Side-chain edits in a minibinder against a DUF3263 protein

The target is a DUF3263 domain-containing protein from Actinomycetes.

Target sequence: MTDLTDRERAILDFEAAWWQQRGAKEDAIRAQFDLSPIRYTQILNRLLDRPEAIAYSPAVVNRLRRISRKAP

Starting binder sequence: SGLVKELEKVLEAAGGNKEAALAILRVIIEGTSDPRLRRNAEEAYRRVDAQPSFDSSDDRRRLYTLIDYVMRRPDERDRLLREITEAIRAALAQ

A model of the two together, with the target as the first chain:
Amino acid sequence: MTDLTDRERAILDFEAAWWQQRGAKEDAIRAQFDLSPIRYTQILNRLLDRPEAIAYSPAVVNRLRRISRKAP
Amino acid sequence: SGLVKELEKVLEAAGGNKEAALAILRVIIEGTSDPRLRRNAEEAYRRVDAQPSFDSSDDRRRLYTLIDYVMRRPDERDRLLREITEAIRAALAQ
């Protein structure tokens, strides 16, 4: 079992915030993480499969898993 | 070898363009041999098509997740990514 990196924790904290404007969220992703939305999504989806992410932020992970699991 | 980088470039240019999103989904629906991927892309298509704009964070994440799934399938990856890239370019040229 591997601890979350600083960036992985920052991603979970970022997802805890409410983003009403979708364009603002993607701009913030680029500014904060230096990632395109597609690359960020790849990282996020793999992070959601890790028990360390549940331990760190269970409400965020459960909410995002519900959305991801229902889509593909 | 630059196929993924080219796709990322055109995806950034497409942003929230609804016609580009629908074009991507049509390429996946018509081109994949994976029935689960086709079914999930069809559902995403119906959701995006039913809305006046492509603004939903969940629908955008769903689209990117489907593209990621294509990126991780070596059997049809390169063909589908090329077709997706061309479909985005065609949609943006409108």

All structures and binding outcomes here are computed predictions, with no experimental measurement behind them.

The first variant carried Y64N, and its predicted affinity fell far below that of the starting design. Y64, on binder helix 4, had rested against target P37, I38 and T41. With asparagine there, the binder could not be placed reliably. A small amide probably could not cover the surface that the ring had covered.

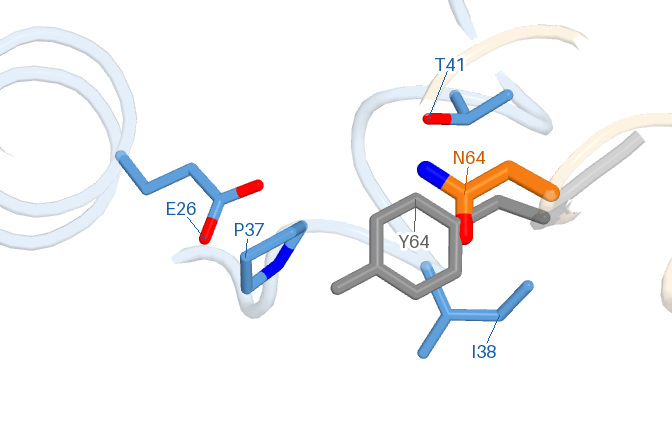
Y64N laid onto the earlier pose near target E26, P37, I38 and T41, with the old side chain gray, the new one orange and target residues blue. Only one of the repeated predictions is pictured each time, with dashes for its possible hydrogen bonds; the text follows the consensus of the predictions, so the two can differ.

The predicted outcome for L11V, compared with the starting design, was a gain, and this variant became the current lead. Both side chains touched target I38 from binder helix 1. Elsewhere, binder E12, D55 and S57 picked up contacts with target P37, R22 and K25, respectively, while binder D68 lost its salt bridge to target R46. The shorter valine may have let the binder settle differently.

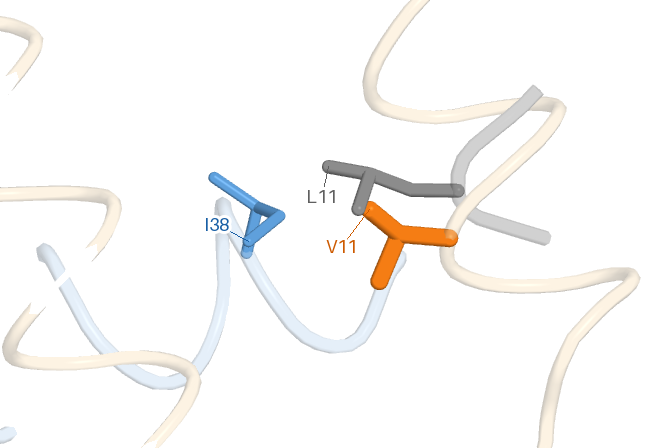
L11V beside target I38.

The binder bearing E8L was predicted to engage the target far less tightly than the current lead. In that lead, E8 on helix 1 lay against target R39 and formed a salt bridge with it. Leucine cannot pair with arginine's charge, which may explain why no dependable complex emerged.

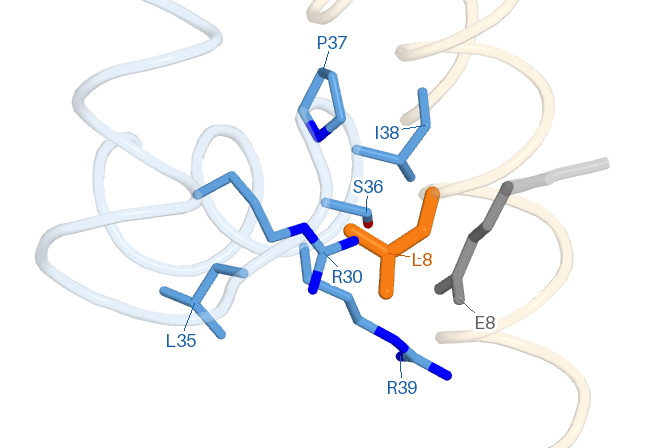
L8 of the E8L variant, laid onto the earlier pose near target S36, I38 and R39.

Computed against the current lead, T65H was strongly negative for binding. T65 on binder helix 4 had hydrogen-bonded to target N45, whereas the variant's placement was uncertain. Histidine can also form hydrogen bonds, so the likelier problem was the bulk or geometry of its ring.

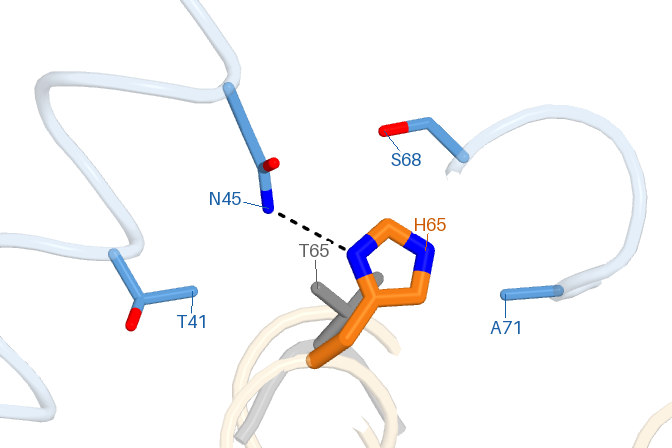
T65H near target T41, N45, S68 and A71.

The binder was next altered by E8Q, and its predicted grip loosened greatly. Glutamine keeps nearly the shape of glutamate but is neutral, so it could not preserve the salt bridge to target R39. As with leucine, no convincing bound arrangement was found, suggesting that the negative charge itself mattered.

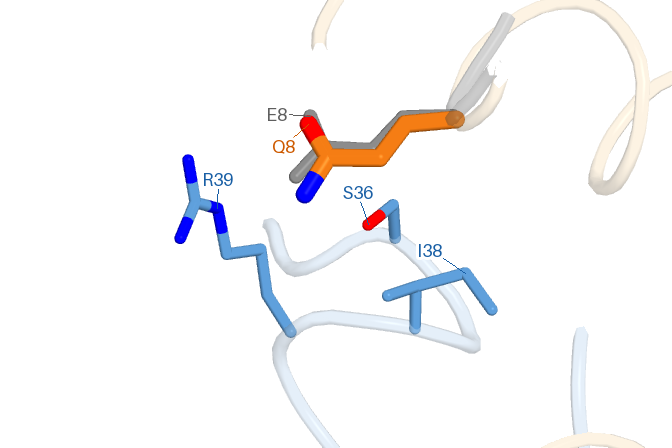
E8Q laid onto the earlier pose near target S36, I38 and R39.

With R72Q, predicted affinity went up, and the edit joined L11V in the current lead. R72 on binder helix 4 had placed its positive charge close to target R46. The glutamine made no lasting contact with the target, so the benefit probably came from removing repulsion.

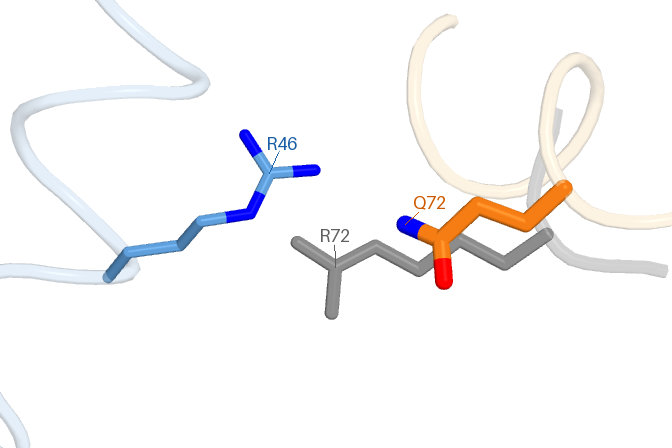
R72Q near target R46.

The predicted outcome for Y64E, relative to the current lead, was a large loss. Binder Y64 had been hydrogen-bonding to target E26 and lying against E26, P37 and T41. The variant had no reliable binding mode. Like asparagine, glutamate gave up the ring's broad surface, and it may also have been repelled by target E26.

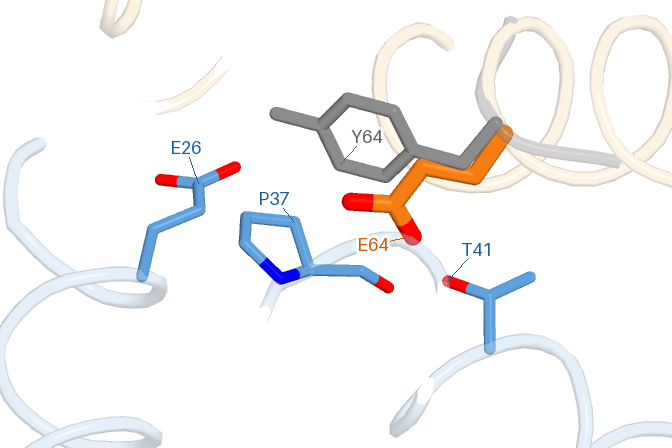
Y64E laid onto the earlier pose near target E26, P37 and T41.

The binder bearing Y69R was expected to bind much less tightly than the current lead. Y69 on helix 4 had leaned on target P72, and after the edit the model could not position the binder with confidence. Aromatic rings pair well with proline, while an added positive charge may have been unwelcome near the target's arginine-rich end.

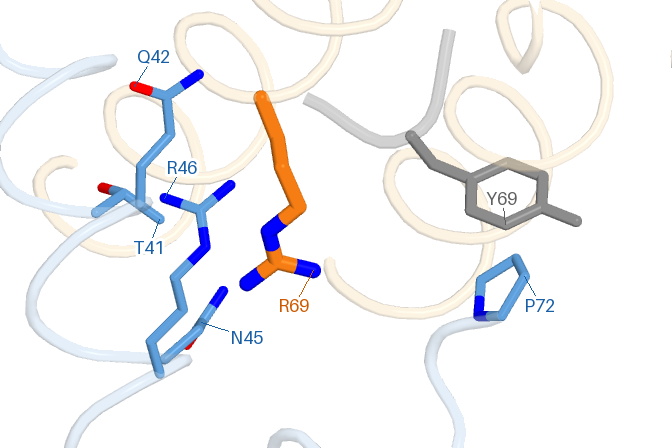
Y69R laid onto the earlier pose near target Q42, N45, R46 and P72.

Computed against the current lead, R61Q was negative for binding. R61 on binder helix 4 had hydrogen-bonded to target N45 and to the backbone of target L64, while also resting against that leucine. Glutamine offered only a hydrogen bond to target T41, and other contacts were both gained and lost. It was probably too small to span the same site.

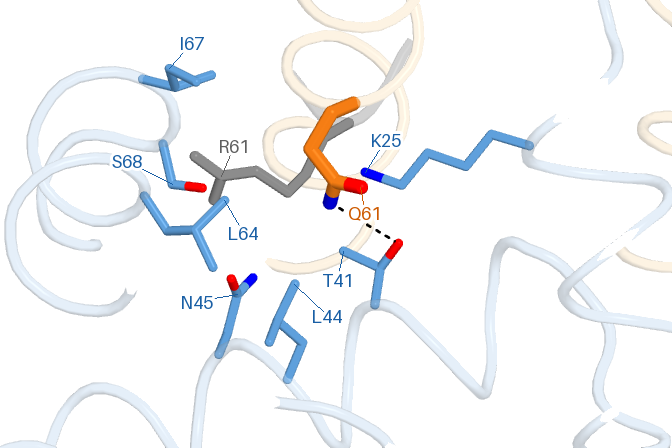
R61Q among target T41, L44, N45, L64, I67 and S68.

The binder was then altered by R36M, which greatly loosened its predicted grip. R36 on helix 3 had only grazed target P72, and methionine found no steady partner. Yet the binder shifted, and its E12, S57 and R61 lost contacts with target P37, K25 and N45, respectively. The faint original contact did not explain so large an effect.

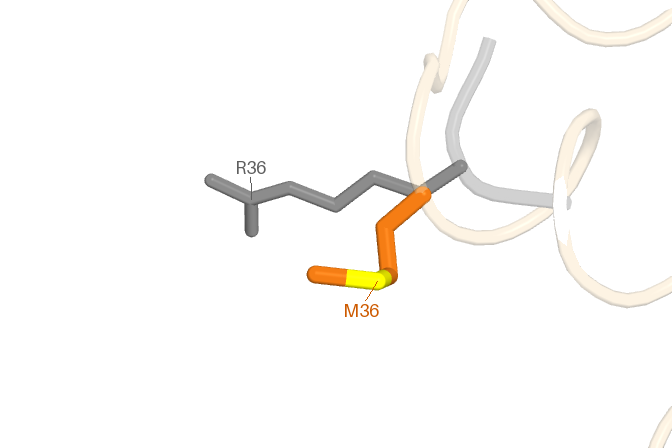
R36M, with no target residue close enough to be drawn.

For M71Y, predicted affinity was sharply down from the current lead. Methionine and tyrosine both touched target I38 from binder helix 4. Binder Y64 and I67 gained contacts with I38, while binder L7 lost its contact there and E12 left target P37. The rigid ring may have displaced helix 1, although these exchanges hardly accounted for the size of the loss.

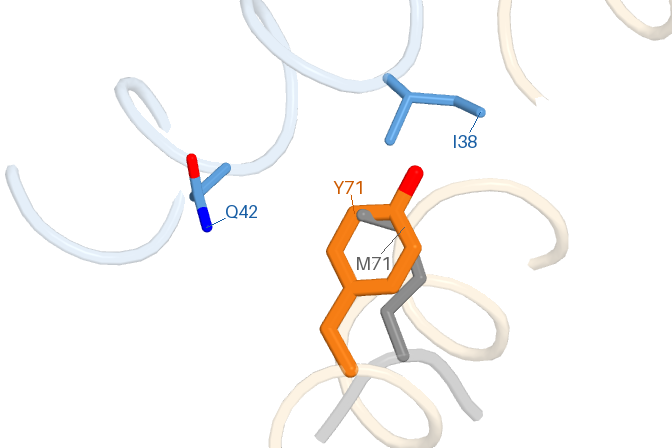
M71Y beside target I38 and Q42.

The predicted outcome for R61Y was a gain over the current lead, and the edit was kept alongside L11V and R72Q. Where arginine had reached target N45 and L64, tyrosine nestled among T41, L44, N45, L64, I67 and S68, hydrogen-bonding to N45 and S68. A large ring with a polar tip apparently suited this partly hydrophobic site better than either arginine or glutamine. The gain came despite losses elsewhere, including the hydrogen bonds from binder S57 to target K25 and from binder D68 to target Q42.

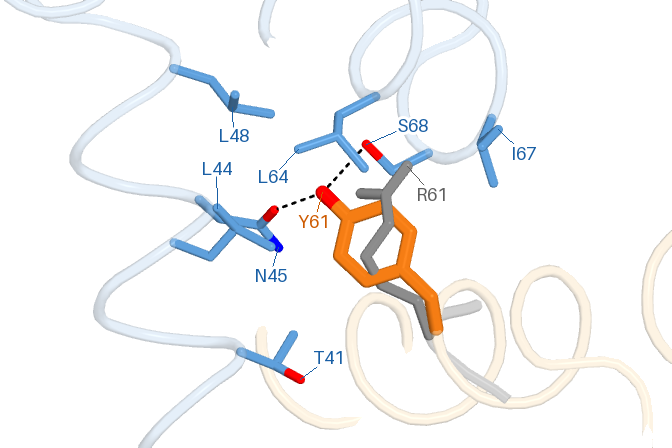
R61Y among target T41, L44, N45, L48, L64, I67 and S68.

The binder bearing Y69K was predicted to hold the target far less tightly than the current lead. Binder Y69 had by then been hydrogen-bonding to the backbone of target S68, which lysine merely brushed. The binder moved, and its E8 and I67 lost contacts with target S36 and I38, respectively. Both lysine and arginine removed the ring and added positive charge, so either change could have been responsible.

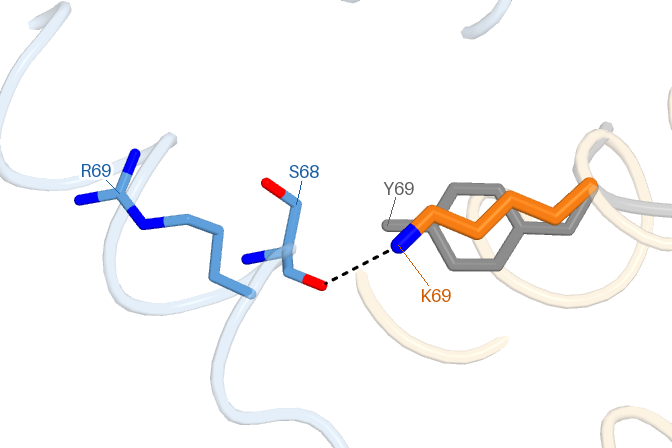
Y69K near target S68 and R69.

Computed against the current lead, T65S was positive for binding and was carried forward. Serine retained threonine's hydrogen bond to target N45 and its contact with target S68, and binder D68 gained a hydrogen bond to N45. Together with the histidine result, this suggested a tight space that favored a small hydroxyl-bearing side chain.

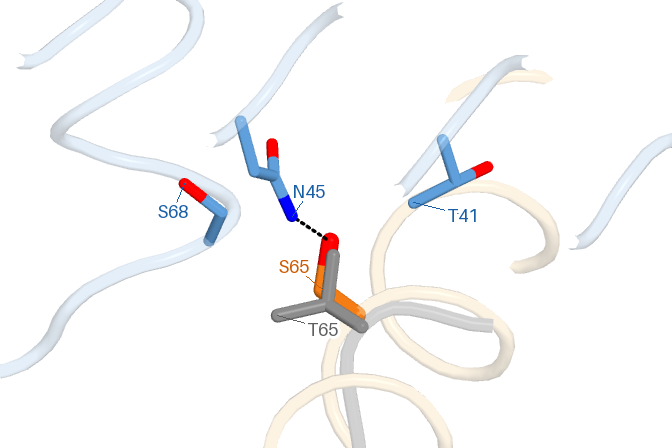
T65S near target T41, N45 and S68.

The binder was altered by Y61D, and its predicted grip weakened greatly. The tyrosine's broad contact and its hydrogen bonds to target N45 and S68 gave way to a complex that could not be modelled reliably. Aspartate is even shorter than glutamine, and it would probably have left the site unfilled while putting a charge near target L44, L64 and I67.

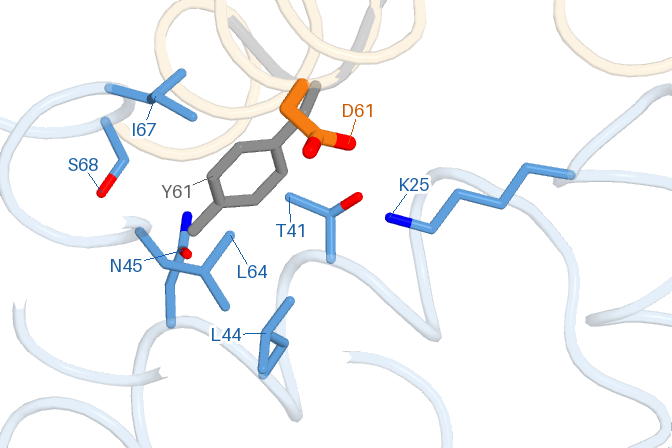
Y61D laid onto the earlier pose near target L44, N45, L64, I67 and S68.

With E8K, predicted affinity dropped far below the current lead. In this lead, binder E8 hydrogen-bonded to target S36 and touched S36 and I38. The lysine variant had no trustworthy placement. Reversing the charge near target R39 probably added repulsion, and leucine, glutamine and lysine all pointed to a need for the carboxylate.

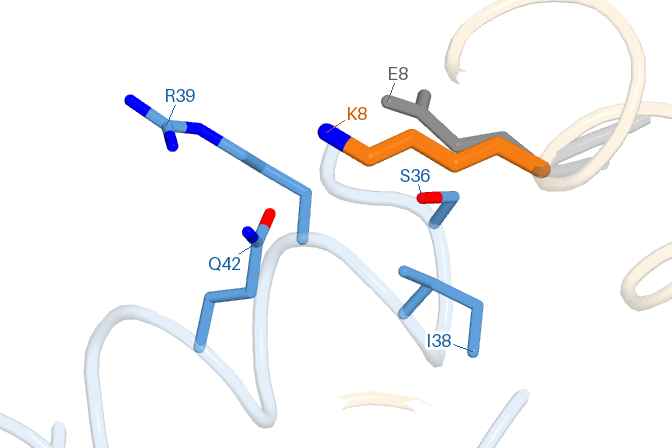
E8K laid onto the earlier pose near target S36, I38, R39 and Q42.

The best design overall was L11V/R61Y/T65S/R72Q. It was predicted to bind far better than the starting design, with a confidently modelled interface.

Final binder sequence: SGLVKELEKVVEAAGGNKEAALAILRVIIEGTSDPRLRRNAEEAYRRVDAQPSFDSSDDRYRLYSLIDYVMQRPDERDRLLREITEAIRAALAQ

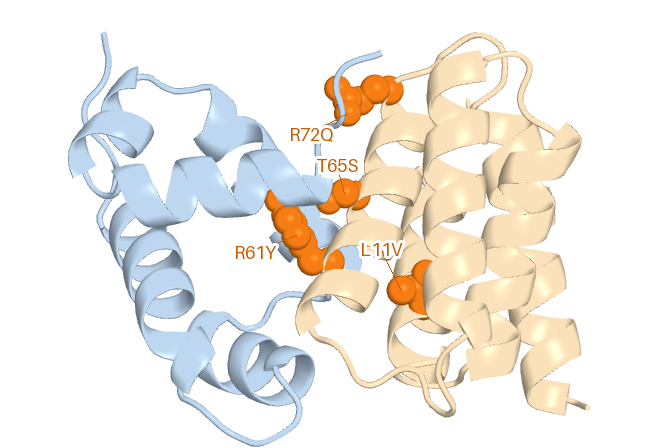
The whole final complex, with the target pale blue, the binder pale orange and the side chains that differ from the start shown as orange spheres.

For this target, the predictions favor an interface carried mainly by binder helix 4. They favor tyrosine at 61 to fill the site around target L44, N45, L64, I67 and S68, tyrosine at 64 to cover target P37 and T41 and hydrogen-bond to E26, and a small serine at 65 to meet target N45. Around target I38, they favor valine over leucine at binder position 11 and methionine over tyrosine at 71.

The predictions also favor glutamate at binder position 8, near target S36 and R39, and neutral glutamine over arginine at 72, near target R46. Binder E12, E43, D58, R60 and D68 formed salt bridges in the final model with target R30, K70, R63, E26 and R46, respectively, though none was tested by an edit. Binder R36 and Y69 appear worth keeping despite their sparse contacts. The changes to avoid, on these predictions, are short polar or acidic side chains at 61 and 64, bulk at 65 and 71, loss of the negative charge at 8, and positive charge at 69 or 72.